# Mutating a nanobody against an Acetobacteraceae VbhA domain protein

Target, an antitoxin VbhA domain-containing protein from Acetobacteraceae: MEECGNNDQSRPSITAEERRQRQEAVDYARGSCRLEGVILDAEIERINTRFIQGELTMNEHFEELQRHLDR

Starting nanobody (VHH): QVQLVESGGGLVQAGGSLRLSCAASGFTINDYDAAWYRQAPGKQRELVAAILVNGMPSYADFVKGRFTISRGNAKNTVYLQMNSLSVEDTAVYYCATLASLASSRPRFYWGQGTQVTVSS

Here is the predicted structure of the unmutated complex.
Amino acid sequence: MEECGNNDQSRPSITAEERRQRQEAVDYARGSCRLEGVILDAEIERINTRFIQGELTMNEHFEELQRHLDR
Amino acid sequence: QVQLVESGGGLVQAGGSLRLSCAASGFTINDYDAAWYRQAPGKQRELVAAILVNGMPSYADFVKGRFTISRGNAKNTVYLQMNSLSVEDTAVYYCATLASLASSRPRFYWGQGTQVTVSS
Repeated sequence: MEECGNNDQSRPSITAEERRQRQEAVDYARGSCRLEGVILDAEIERINTRFIQGELTMNEHFEELQRHLDR
Repeated sequence: QVQLVESGGGLVQAGGSLRLSCAASGFTINDYDAAWYRQAPGKQRELVAAILVNGMPSYADFVKGRFTISRGNAKNTVYLQMNSLSVEDTAVYYCATLASLASSRPRFYWGQGTQVTVSS
């Protein structure tokens, strides 16, 4: 079901439960990095926020991270 | 050393099934997001399936419904069950994980790949 008629985003929203699951996974990864002394950079945090909010699919999230991290 | 090793590839007839395995060593793969990618000759590597640390899976549109990504209980392994294979699924399949245990920043760790060949 489409949410908005004139929004420039036509991608369906993810459910609240999926948003919570995405947040949980991102929080786990951030915590694991901190225990190793690694702080996520601002670009990773932006990509993660877009994923949590439903702006990226899981596939797009992996691709964005891969492009950023493998250079 | 951190390592991913894929296995389970091979030759299979169209309509058949294969189960790919990705065995991790040097770290606990179940603590990290993992994925399967594939690359056919002359094509770009493409995401096939991913699984988050909490077990949530996702699939590329072309494979959803035929393949299942999962984690091994008590094994340091990620699986890809592939059913209803067609010749278009012929590729080298790569396991990947996103982790930071062995580096100063998060990075993708890749296996060497396992060949899947589907004959008609």

The site was mostly helical, with a loop around target V38. In the starting design, binder D33, A35, A50, L52 and F108 surrounded target F62. The binder's CDR2 lay against target Q21, A25, Y28, F51 and M58, while its CDR3 reached target V38, I44, L65, Q66 and L69. From the binder's framework, Y37 and W110 met target Q66, and L47 met target N59.

Residues are numbered sequentially along each chain, not by an antibody scheme. Every structure, gain, loss and neutral result here was computed rather than measured.

## Step 1: R105->P

Binder R105, in CDR3, rested against target L69 and hydrogen-bonded to its backbone. R105->P — predicted call: no real difference.

Proline gave up both interactions and only grazed target V38. Elsewhere, binder L98 and S100 settled against target L65 and C33, and the backbone of binder A102 hydrogen-bonded to target E36. These gains may have offset the loss. The starting design remained the running best.

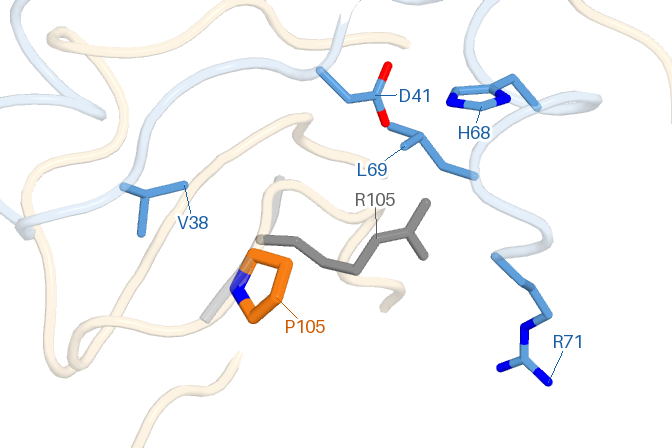
R105->P, with the old side chain in gray, the new one in orange, and target V38, D41, H68, L69 and R71 in blue. Only one of the repeated predictions is pictured each time, with dashes for its possible hydrogen bonds; some don't hold up in repeat predictions, and the text doesn't count them.

## Step 2: L98->D

Binder L98, in CDR3, made only light contact with target L65 and L69. The L98->D mutant was classified as strongly affinity-reducing in the prediction.

No reliable binding pose emerged. Aspartate probably brought a charge beside two leucines, where it would lose water without finding a polar partner. The mutation was dropped.

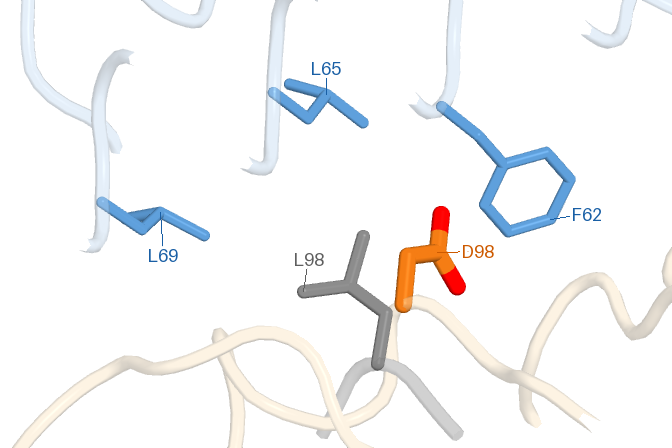
L98->D beside target F62, L65 and L69.

## Step 3: A50->Y

The methyl group of binder A50, in CDR2, sat against target F62. For A50->Y, the predicted affinity flag was down.

The variant could not be placed on the target with confidence. A tyrosine ring likely needed more room than the cluster around target F62 allowed, and alanine stayed.

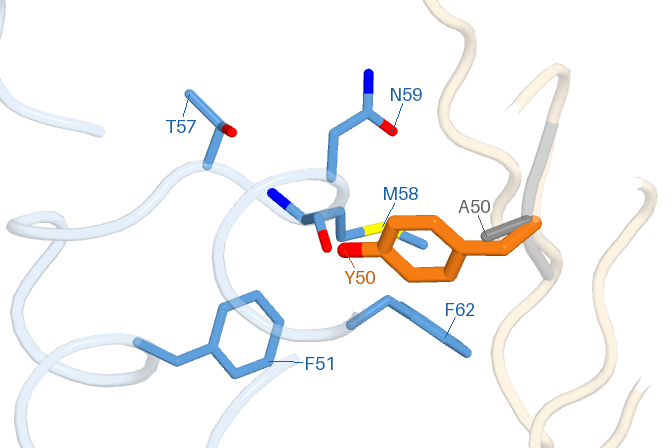
A50->Y laid onto the earlier design's pose, with target F51, T57, M58, N59 and F62.

## Step 4: S104->L

Binder S104, in CDR3, just brushed target V38. The expected effect of S104->L on affinity was detrimental.

Leucine made the same marginal contact, and the hydrogen bond from binder Y37 to target Q66 disappeared. The larger hydrophobic side chain may have disturbed the loop without becoming buried, though the local contacts did not explain the result. Serine was retained.

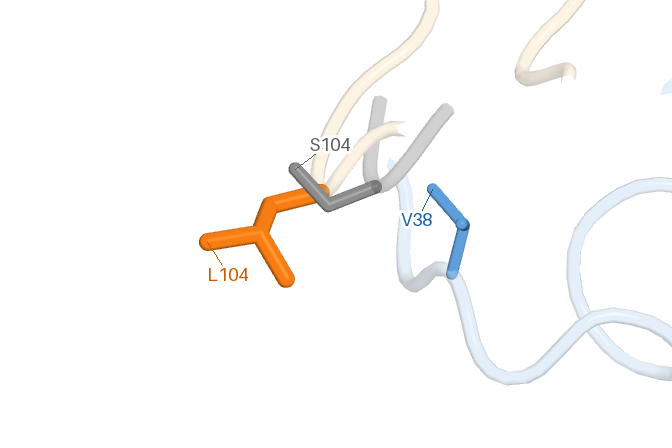
S104->L near target V38.

## Step 5: A35->V

Binder A35, in CDR1, was another direct neighbor of target F62. A35->V — predicted call: far worse.

The modelled complex had no dependable arrangement. Valine is only modestly larger than alanine, but it branches close to the backbone and cannot easily turn its bulk aside. As with binder A50, crowding seemed the likely cause, and the running best was unchanged.

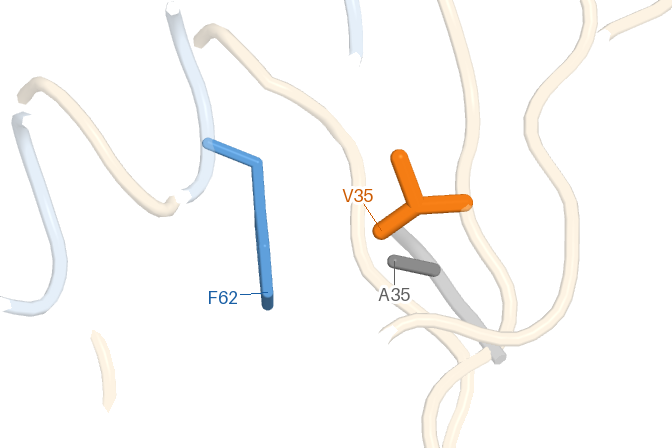
A35->V next to target F62.

## Step 6: S103->G

Binder S103, in CDR3, had a glancing contact with target V38. The S103->G mutant was classified as roughly neutral for predicted affinity.

The backbones of binder G103 and A102 hydrogen-bonded to target E36, and binder L98 and S100 closed onto target L65 and C33. However, binder L52 lost its packing with target F62, as did binder R105 with target L69. A more flexible loop apparently traded some contacts for others, and the mutation was not carried forward.

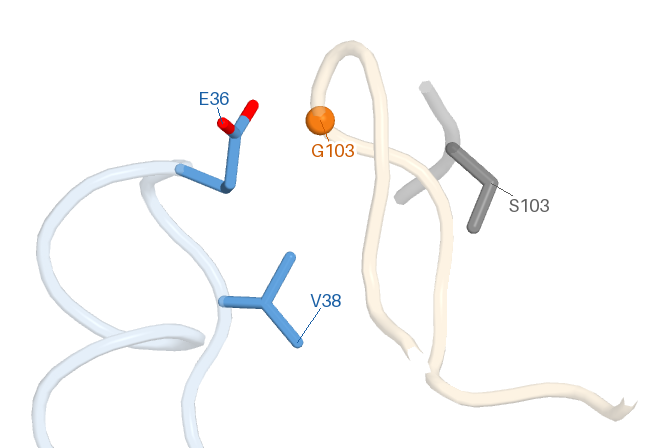
S103->G with target E36 and V38, the old binder laid onto the new pose.

## Step 7: N54->Y

Binder N54, in CDR2, hydrogen-bonded to the backbone of target Q21. With N54->Y, the computed affinity flag pointed down.

Tyrosine lay across target E24, A25 and Y28, but the backbone hydrogen bond was gone, along with the one between binder Y37 and target Q66. The added aromatic surface seemingly did not repay those polar losses. Asparagine stayed.

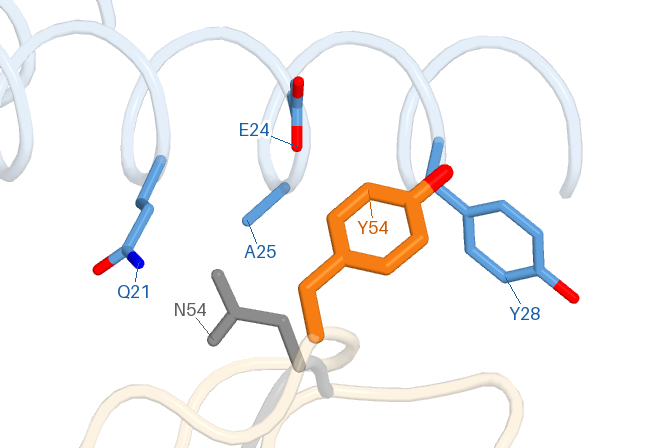
N54->Y among target Q21, E24, A25 and Y28.

## Step 8: L52->W

Binder L52, in CDR2, nestled among target A25, F51, M58 and F62. The modelled effect of L52->W on affinity was detrimental.

No trustworthy pose was obtained. Leucine probably filled this hydrophobic hollow already, leaving too little space for a rigid indole, and it was retained.

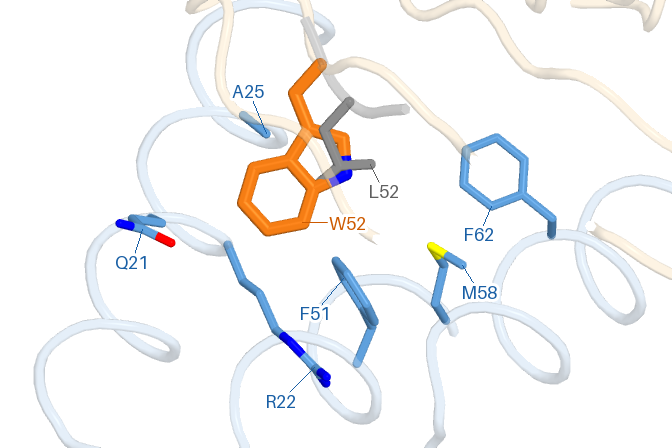
L52->W with target Q21, R22, A25, F51, M58 and F62.

## Step 9: S100->M

Binder S100, in CDR3, only just reached target C33. S100->M — predicted call: worse.

The binding geometry became uncertain, so no new contacts could be assigned. Methionine is chemically compatible with a cysteine neighbor, which suggested that its length was the problem. The mutation was set aside.

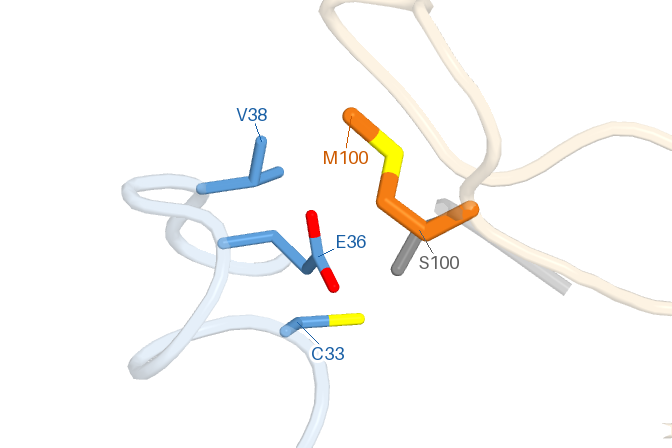
S100->M near target C33, E36 and V38.

## Step 10: F108->N

The ring of binder F108, in CDR3, lay along a target helix, touching F62, L65, Q66 and L69. The prediction classified F108->N as strongly affinity-reducing.

The variant found no convincing placement. A short polar amide presumably could not cover the largely hydrophobic stripe that the ring had buried. Phenylalanine stayed.

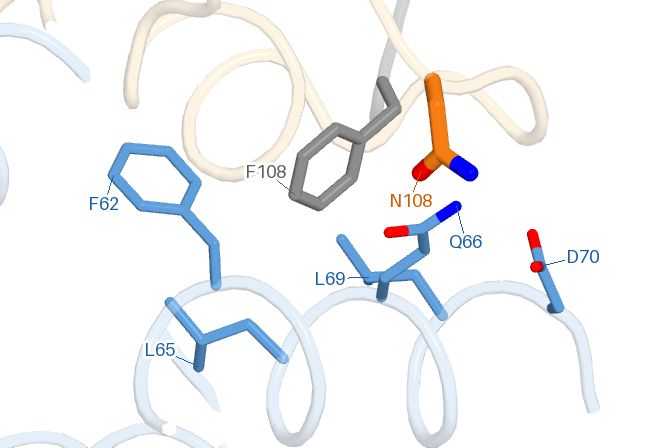
F108->N facing target F62, L65, Q66, L69 and D70.

## Step 11: N54->S

In the running best, binder N54 still made its CDR2 hydrogen bond to the backbone of target Q21. For N54->S, predicted affinity was flagged as down.

Serine held no lasting contact with the target. Binder Y37 lost its hydrogen bond to target Q66, and binder L52 and V53 lost their packing with target F51 and A25, respectively. Together with the tyrosine result, this suggested that asparagine offered a useful combination of reach and polarity. The mutation was dropped.

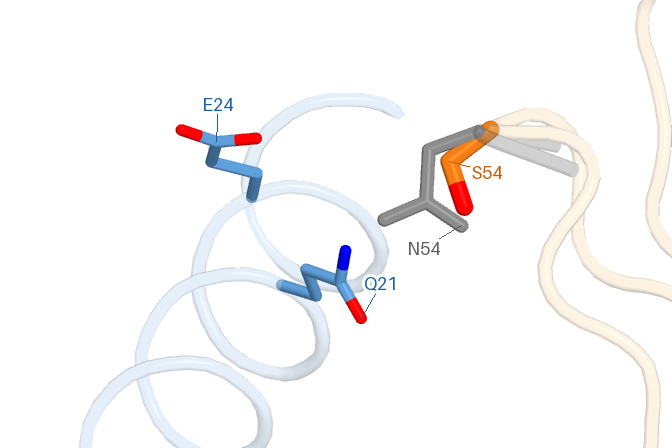
N54->S beside target Q21 and E24.

## Step 12: F108->Q

This mutation put glutamine in place of binder F108, the CDR3 ring that covered target F62, L65, Q66 and L69. The expected effect of F108->Q on affinity was severely detrimental.

The pose was again unresolved. Glutamine's extra methylene did not rescue what asparagine had lost, so the position likely needed a broad nonpolar surface more than added reach. The starting design was still the running best.

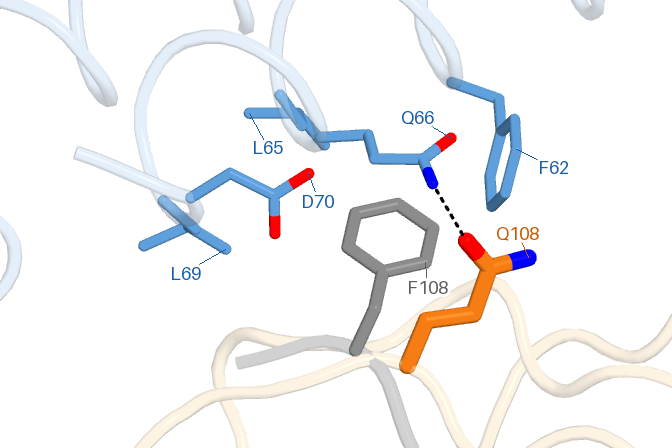
F108->Q facing target F62, L65, Q66, L69 and D70.

## Step 13: Y32->W

Binder Y32, in CDR1, had no consistent contact with the target. Y32->W — predicted call: better.

Tryptophan lay against target S32, C33 and E36, while binder L98 and S100 gained packing with target L65 and C33. The larger ring probably spanned a gap that tyrosine had left open, extending the interface along this helix. The variant became the running best.

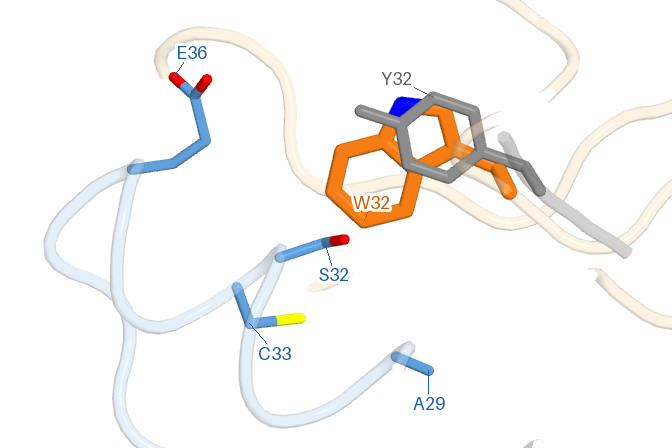
Y32->W alongside target A29, S32, C33 and E36.

## Step 14: S100->A

With binder W32 in place, S100 in CDR3 sat against target C33 and V38. The S100->A mutant was classified as affinity-enhancing in the prediction.

Alanine kept the same neighbors, and binder N54 gained contact with target A25. Removing a hydroxyl from a snug nonpolar spot may have lowered the cost of burying it. Methionine had fared worse here, albeit in the starting design, so small size appeared to matter too. The mutation joined Y32->W in the running best.

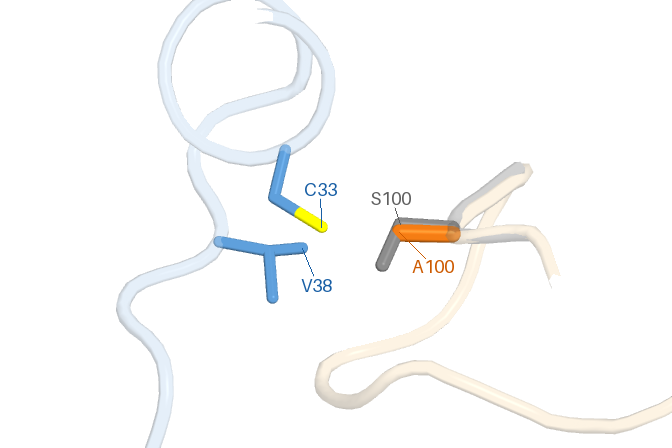
S100->A next to target C33 and V38.

## Step 15: V53->I

Binder V53, in CDR2, leaned on target A25 and Y28. For V53->I, the predicted affinity flag was up.

Isoleucine kept target Y28 and exchanged A25 for A29, one helical turn along. Binder N54 gained packing with target Y28, as did binder M56 with target M58, although binder D31 lost a hydrogen bond to target Y28. The extra carbon plausibly improved the fit of CDR2 enough to outweigh that loss. The mutation was carried forward.

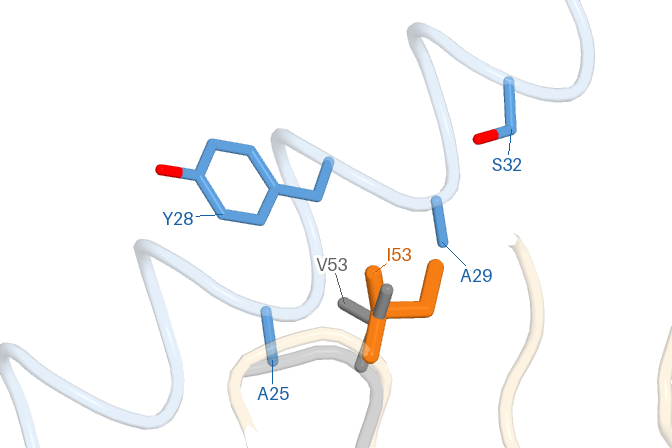
V53->I among target A25, Y28, A29 and S32.

## Step 16: P57->T

Binder P57, in CDR2, made only faint contact with target M58. The computed effect of P57->T on affinity was beneficial.

Threonine touched target M58 just as lightly, so the contacts did not explain the gain. Releasing proline's backbone constraint may have helped the neighboring residues settle, but that remained conjecture. The mutation was kept.

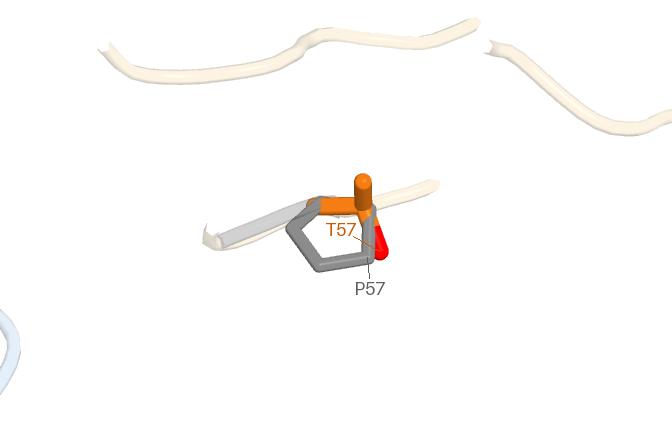
P57->T, with no target residue close enough to be drawn.

## The final design

The overall best carried Y32->W/V53->I/P57->T/S100->A and was predicted to bind far better than the start, with a confidently modelled interface.

Final sequence: QVQLVESGGGLVQAGGSLRLSCAASGFTINDWDAAWYRQAPGKQRELVAAILINGMTSYADFVKGRFTISRGNAKNTVYLQMNSLSVEDTAVYYCATLAALASSRPRFYWGQGTQVTVSS

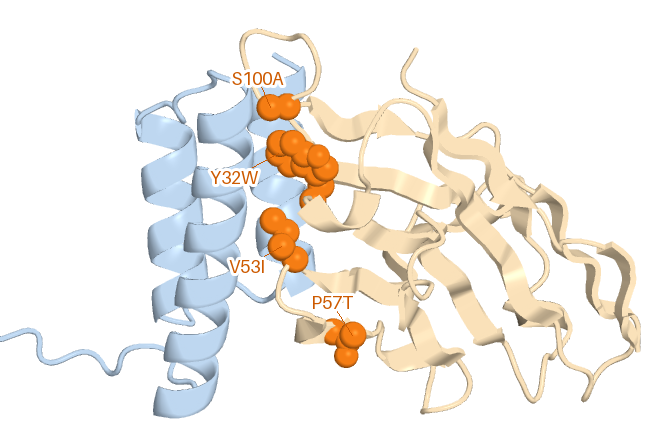
The whole final complex, with the target in pale blue, the binder in pale orange, and side chains that differ from the start as orange spheres.

## What this target wants from a binder

The predictions favored a closely fitted hydrophobic core around target F62: alanines at binder positions 35 and 50, leucine at 52, and phenylalanine at 108. Nearby, leucine at binder 98 suited target L65 far better than aspartate did. At the edge, they favored asparagine at binder 54, which hydrogen-bonded to the backbone of target Q21 and, in the final design, to target E24.

Most predicted gains came along the target helix running through Y28 to E36. They called for a broad tryptophan ring at binder 32, isoleucine at 53, and a small nonpolar alanine at 100, facing target V38. Threonine was also preferred to proline at binder 57, for unclear reasons.

The predictions argued against extra bulk at binder 35, 50, 52, 100 and 104, a negative charge at 98, polar amides at 108, and replacements at 54 that gave up the backbone hydrogen bond. New contacts alone were no guarantee, since the mutations at binder 103 and 105 rearranged the interface without improving predicted affinity.